# Mutations in a minibinder against a bacterial thioesterase

The binder covers a largely hydrophobic surface of a bacterial thioesterase, where helices bearing leucine, methionine and tyrosine lie beside an exposed strand edge and loops with basic residues. Both the structures and the binding outcomes described here come from computed models of the complex, not from measurements.

Target sequence: MLAKLPMAYLAGLRIATLTSELASVTIPYKYINKNPFNSIYFACLSMAAELSTGALCMMYVYRAHPAISMLVVHMEADFTKKAVGTITFTCQDGQLIQQAVETTKAAGQGVTVTATSIGTDERGEQVAIFRYTWSLKAKTGS

Starting binder, 81 residues: GEEFSVEDLVLAVLEQAAEEDENGAPISSFFAAFKFAFGLASLVPDPKEAERLVARVERVLEEGRREGLTAAEMLERFRNS

Here is the predicted structure of the unmutated complex.
């Protein structure tokens, strides 16, 4: 996650919306993040999708008591349309993530939560769907 | 849902890192959190707001290094900047 933020900045990623339920991340069509077929390189799409889910995780995990670790343990993606123009990745799983945080706090055991991020183009059409599975574990010893 | 800013996320990251420092975490972890906060601040959509938030984080980081501030002192400087 830390190693990805310089790349996120260079690729032009921005955190456009952040609420208790929803995070959205935009990624523009730029020379540095396009593939030879004039669409956004899939690794850049995955980075934006990850951030949309991770921002919601960070919202609930940071300042938690006890402290909670977060780590991506699985991801999958479906690419449904050529990604051209600015793509917006939206995760609406804030409540699901909140419940996972409460579960690991109560149980003291790790939990996983799979958050979905949907990428849409400027016309509102879906270009990709990502599922990121986050491992959340409340730290014991406090 | 309740709306948050990127600054709220930056503050949350720094608050957790300051608490971990108080509980014996290495100071390098606190400086890593400031570097992470710097990265988050750069992702604010409005360039002028991003520039202001980045400058605040950077200023406090430089002051912390120069003056040998504790994590708690750096957090308080950020809150008051």
């Amino acid at each position: 996650m830390l190693a990805k933020l310089p790349m996120a900045y260079l690729a032009g990623l921005r955190i456009a919306t952040l609420t208790s339920e929803l995070a959205s991340v935009t990624i523009p069509y730029k020379y540095i993040n396009k593939n030879p077929f004039n669409s956004i390189y899939f690794a850049c799409l995955s980075m934006a999708a990850e951030l949309s889910t991770g921002a919601l995780c960070m919202m609930y995990v940071y300042r938690a008591h006890p402290a909670i670790s977060m780590l991506v343990v699985h991801m999958e993606a479906d690419f449904t349309k050529k990604a051209v123009g600015t793509i917006t990745f939206t995760c609406q799983d804030g409540q699901l993530i909140q419940q996972a945080v409460e579960t690991t706090k109560a149980a003291g055991q790790g939990v996983t939560v799979t958050a979905t991020s949907i990428g849409t183009d400027e016309r509102g059409e879906q270009v990709a769907i990502f599922r990121y599975t986050w491992s959340l574990k409340a730290k014991t010893g406090s | 849902g309740e709306e948050f800013s990127v600054e709220d996320l930056v503050l949350a990251v720094l608050e957790q890192a300051a608490e971990e420092d108080e509980n014996g975490a290495p100071i390098s972890s606190f400086f890593a959190a400031f570097k992470f906060a710097f990265g988050l601040a750069s992702l604010v959509p409005d360039p002028k707001e991003a520039e202001r938030l980045v400058a605040r984080v950077e200023r406090v980081l430089e002051e912390g290094r120069r003056e040998g501030l504790t994590a708690a002192e750096m957090l308080e400087r950020f809150r008051n900047s």

The binder's N-terminal loop runs along target residues L18 to S20. Its first helix lies against target M58, M59, Y62 and R63, and its second reaches target L5, A8, Y9 and I15.

## Round 1: F4Y and D21A

Binder F4, in the N-terminal loop, touches target L18, T19, S20 and M59, with a backbone hydrogen bond to L18. D21, in helix 1, has no lasting target contact. Applied to the starting binder, the pair is predicted to benefit binding, and both mutations are kept. Y4 retains the old contacts and adds target R63. That extra reach may help, as may alanine's preference for helices, but their effects cannot be separated.

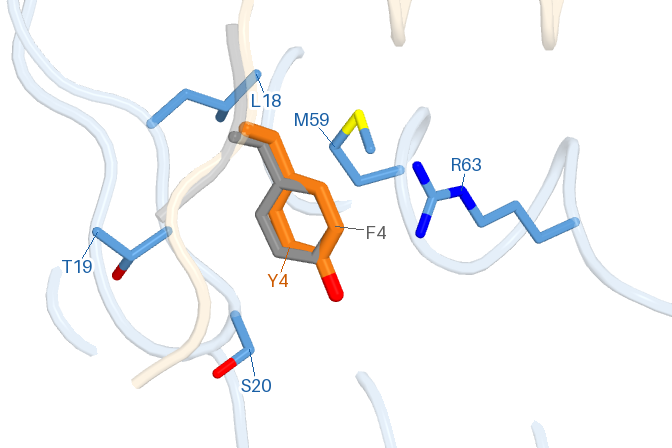
F4Y beside target L18, T19, S20, M59 and R63, with the old side chain gray, the new one orange and target residues blue. In every panel, a dashed line is a polar contact in that particular model; only those that persist from model to model count as bonds in the text.

## Round 2: E2Q and L43V

Binder loop residue E2 hydrogen-bonds to target S20. L43, in helix 2, rests against target A8, Y9 and I15 and shares a backbone hydrogen bond with I15. Once both mutations are made, the predicted interaction falls far below that of the best design so far. The model cannot place this variant reliably. Valine's shorter reach and poorer fit in helices could be responsible, though E2Q may contribute.

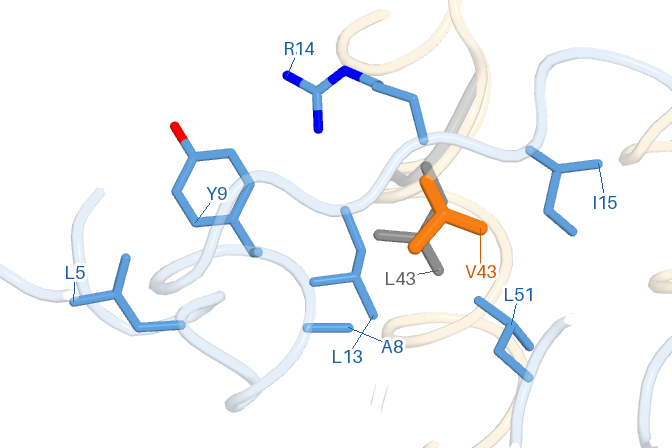
L43V with target L5, A8, Y9 and I15 among the residues drawn.

## Round 3: L9V

Binder L9, in helix 1, nestles among target L18, M58 and M59. When L9V is applied, binding is expected to weaken sharply. No dependable bound arrangement emerges. Valine is still hydrophobic, so the loss suggests that this patch needs leucine's length or shape.

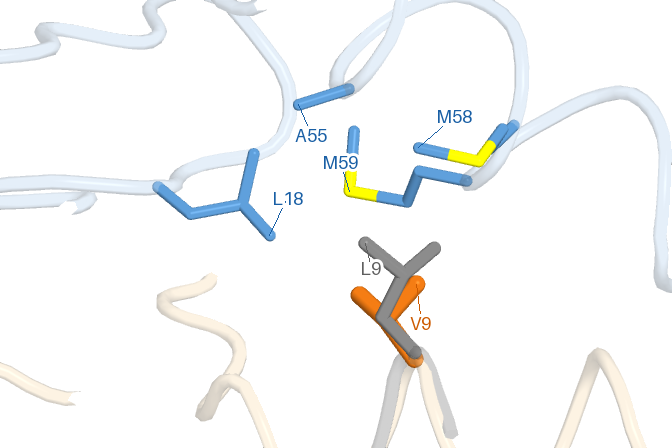
L9V beside target L18, A55, M58 and M59.

## Round 4: A12W

Binder A12, in helix 1, touches target Y62. Applied to the best design so far, A12W is predicted to improve binding, and it is carried forward. W12 lies against target M59 and R63, where its broad ring probably covers surface that alanine cannot. Elsewhere, binder Q16 gains hydrogen bonds to the backbone of target V61 and A64, binder F36 reaches target Y62, and binder E2 loses a hydrogen bond to target S20.

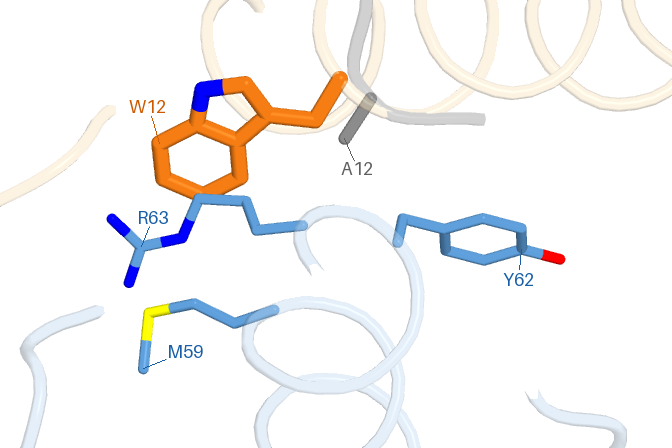
A12W beside target M59, Y62 and R63.

## Round 5: L40R and S42T

In binder helix 2, L40 contacts target L5 and M58, while S42 meets target Y9. With both mutations made, the modeled interaction is severely undermined. The binder's position becomes uncertain. A charged arginine among nonpolar side chains is a plausible cause, although threonine may also strain the helix.

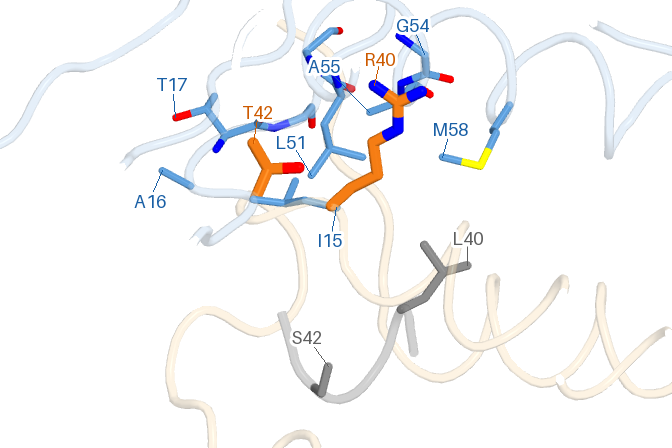
L40R and S42T laid onto the earlier design's pose, with target residues including I15, L18, L51, A55 and M58.

## Round 6: E3N and Y4A

In the binder's N-terminal loop, E3 touches target T19, and Y4 spans target L18, T19, S20 and M59 while pairing with the L18 backbone. When E3N and Y4A are applied, predicted binding drops steeply. No trustworthy complex results. Removing the ring probably deprives the loop of an anchor, but E3N is not tested separately.

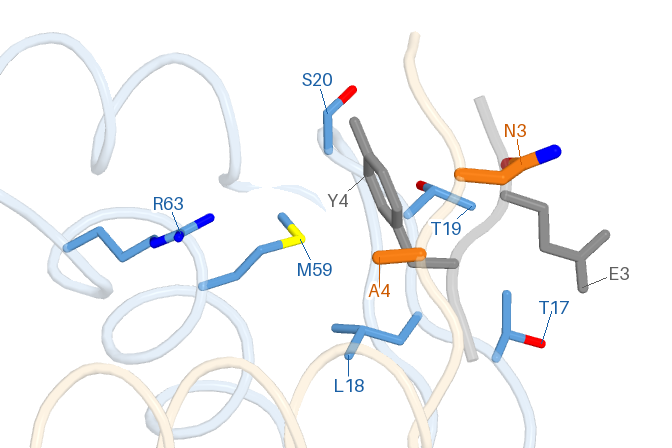
Y4A and E3N beside target T17, L18, T19, S20, M59 and R63.

## Round 7: F36V and L40F

Binder F36, in helix 2, contacts target M1, L2, L5, M58 and Y62. One turn along, L40 shares target L5 and M58. Together, these mutations are predicted to be highly detrimental to binding. The model settles on no clear placement. Shrinking one side chain and enlarging its neighbor may spoil the fit even though both stay hydrophobic.

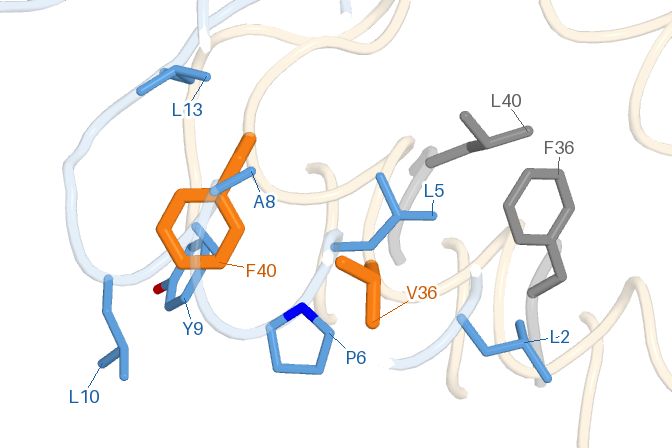
F36V and L40F overlaid on the earlier design's pose, with target residues including L2, L5, A8 and Y9.

## Round 8: Q16I and S42W

Binder Q16, in helix 1, touches target Y62 and A67 and hydrogen-bonds to the backbone of V61 and A64. Binder S42 sits against target Y9. Once both are replaced, the computed interaction is weaker. I16 keeps only target Y62, W42 stays on target Y9, and binder L43 loses its contact with Y9. Either a nonpolar, branched residue suits position 16 poorly, or the bulky tryptophan crowds L43, or perhaps both.

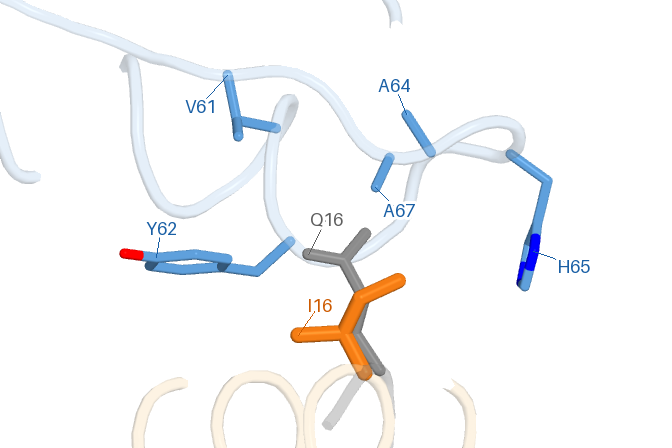
Q16I beside target V61, Y62, A64, H65 and A67.

## Round 9: L9E and L40V

Binder L9 lies against target M58 and M59, and binder L40 against target L5 and M58. With L9E and L40V applied, binding is expected to weaken greatly. The complex is too uncertain to show new contacts. Burying glutamate against methionines is likely costly, and valine at 40 may leave a gap.

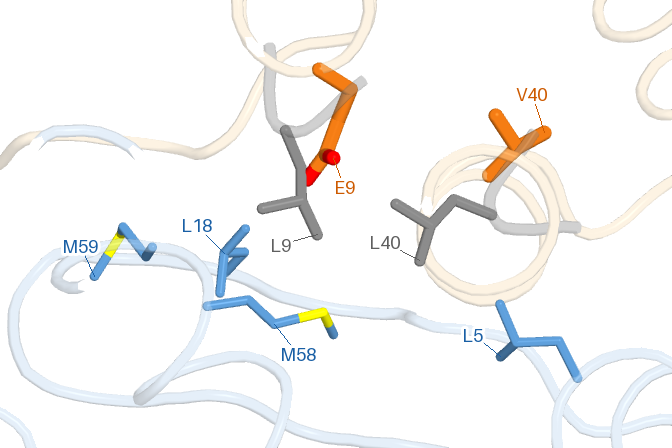
L9E and L40V placed on the earlier design's pose, beside target L5, L18, M58 and M59.

## Round 10: Q16N and F34L

Binder Q16 contacts target Y62 and A67 and bonds to the backbone of V61 and A64. Binder F34, in helix 2, makes no consistent target contact. Applied to this binder, the pair is predicted to be beneficial, and both mutations join the best design so far. N16 touches only target Y62, while binder F36 loses target Y62 and binder L40 loses target M58. These losses do not explain the gain, but they suggest that glutamine's hydrogen bonds are dispensable.

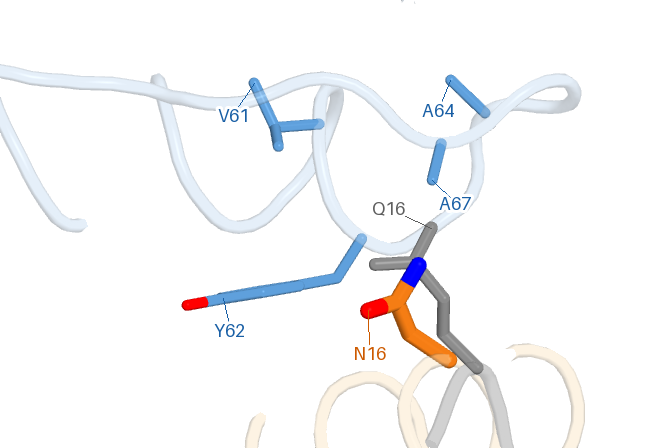
Q16N beside target V61, Y62, A64 and A67.

## Round 11: N16T and L43R

Binder N16 touches target Y62, and binder L43 sits against target A8, Y9 and I15, bonded to the I15 backbone. Once these mutations are made, the predicted interaction is badly undermined. The variant has no convincing docked position. Arginine probably fits poorly in leucine's nonpolar niche, though threonine at 16 may add to the loss.

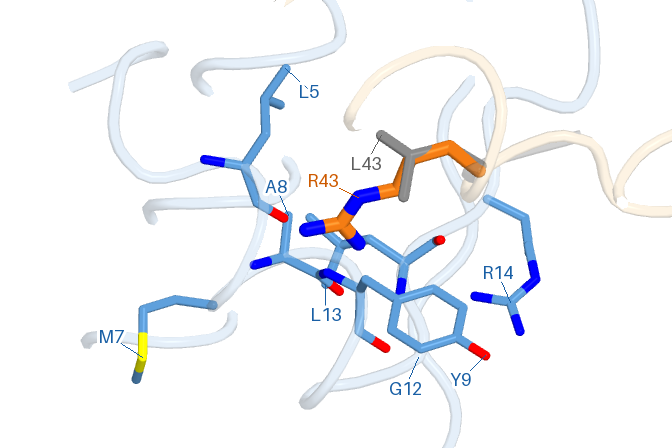
L43R laid onto the earlier design's pose, with target residues including A8, Y9, L13 and R14.

## Round 12: S42M

Binder S42 contacts target Y9 from helix 2. When S42M is applied, binding is expected to persist about unchanged, and serine stays. M42 also touches only Y9, and a salt bridge between binder E20 and target K139 disappears. The longer side chain seems to find nothing more to grip.

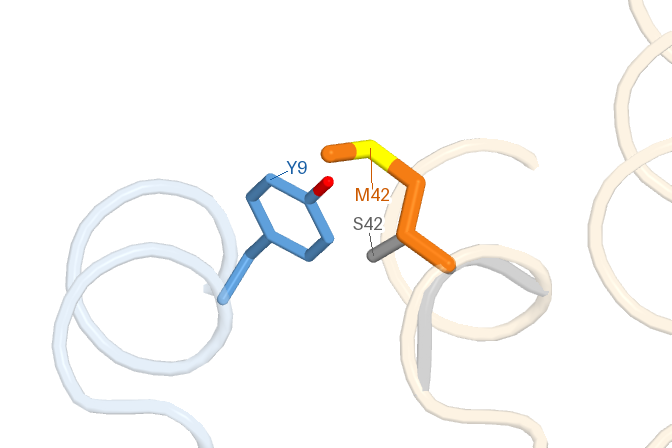
S42M beside target Y9.

## Round 13: W12A and F36L

Binder W12 covers target M59 and R63, and binder F36 meets target L2, L5 and M58. Applied together, the mutations are predicted to be roughly neutral, and neither is kept. A12 retains target R63 and L36 shifts to target Y62. Binder E2 gains hydrogen bonds to target S20, and binder L9 regains target M59. These adjustments, or leucine itself, may offset the loss of the tryptophan favored in round 4.

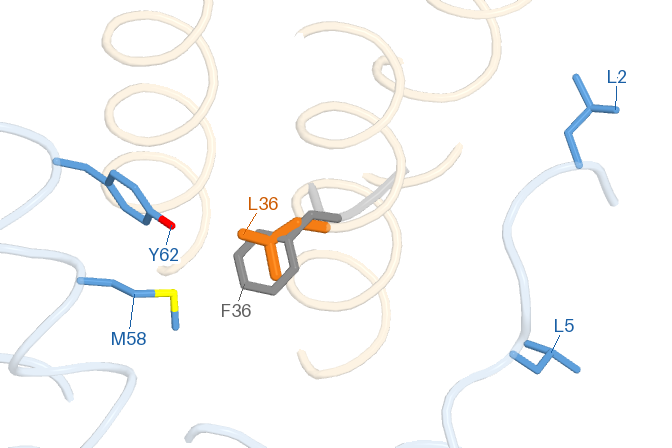
F36L beside target L2, L5, M58 and Y62.

## Round 14: R65E

Binder R65, in helix 3, has no regular contact with the target. Once R65E is made, the modeled interaction is essentially preserved, and arginine remains. E65 also lies off the interface, which probably explains why reversing the charge matters so little.

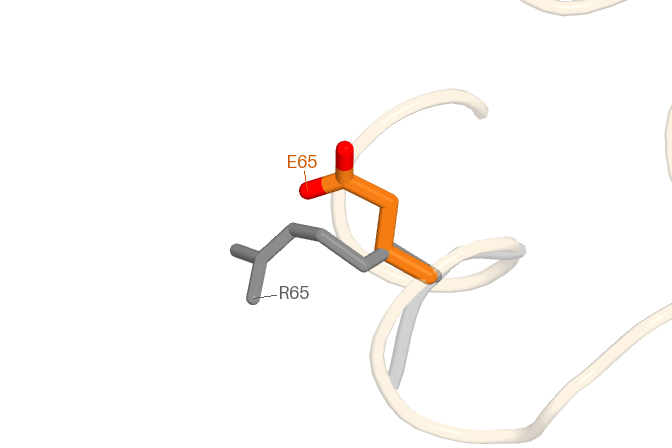
R65E, with no target residue near enough to draw.

## Round 15: F36W and L43K

Binder F36 rests on target L2, L5 and M58, and binder L43 on target A8, Y9 and I15. When both mutations are applied, predicted binding weakens drastically. No reliable binding geometry is found. Lysine brings charge to a nonpolar site and tryptophan may be too large at 36, so either could be the cause.

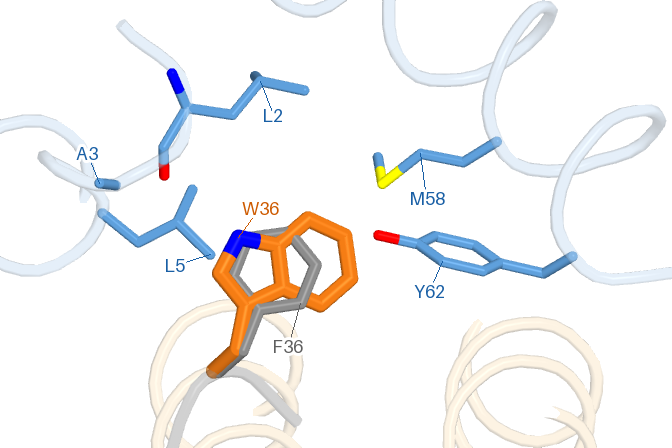
F36W overlaid on the earlier design's pose, beside target L2, A3, L5, M58 and Y62.

## Round 16: W12R

Binder W12 lies across target M59 and R63. Applied to the best design so far, W12R is predicted to be detrimental to binding. R12 keeps both contacts and hydrogen-bonds to the M59 backbone, while binder E2 gains a backbone bond to target S20 and binder L9 reaches target M59. However, R12 puts a positive charge close to target R63, and the repulsion likely outweighs these additions.

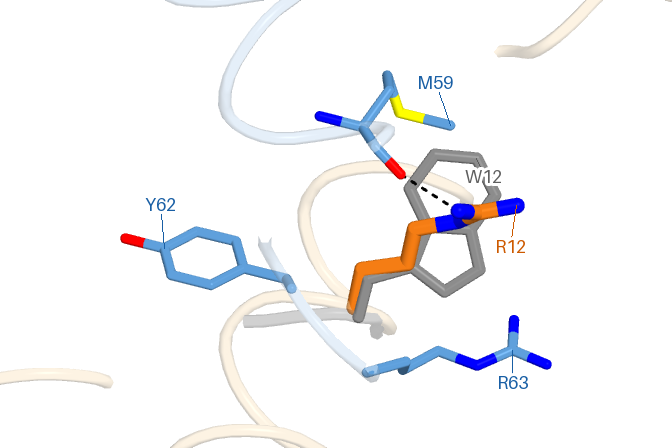
W12R beside target M59, Y62 and R63.

## The best design overall

The design from round 10 ranks highest and is predicted to bind far better than the start. It carries F4Y, A12W, Q16N, D21A and F34L.

Final sequence: GEEYSVEDLVLWVLENAAEEAENGAPISSFFAALKFAFGLASLVPDPKEAERLVARVERVLEEGRREGLTAAEMLERFRNS

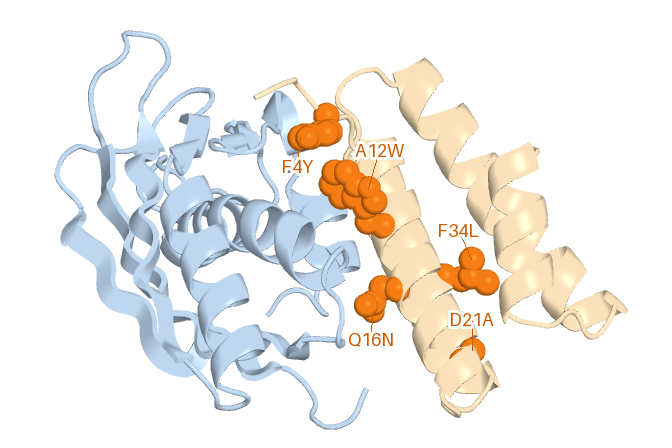
The final complex, with the target pale blue, the binder pale orange and side chains that differ from the start as orange spheres.

## What this target wants from a binder

The predictions favor a well-fitted hydrophobic face. Binder position 9 prefers leucine against target L18 and M58, and even valine fares badly. An aromatic residue at 4 and leucines at 40 and 43 also appear to carry the interface, though that evidence comes from paired mutations. Positions 4 and 43 also form backbone hydrogen bonds with the target strand.

At binder position 12, tryptophan is favored over target M59 and R63, and phenylalanine suits 36, although alanine and leucine together do about as well there. Asparagine at 16 is favored in combination with L34. Methionine at 42 and glutamate at 65 offer no predicted gain.

The models argue against charged or shortened side chains at binder positions 9, 40 and 43, against removing the ring at 4, and against a positive charge beside target R63.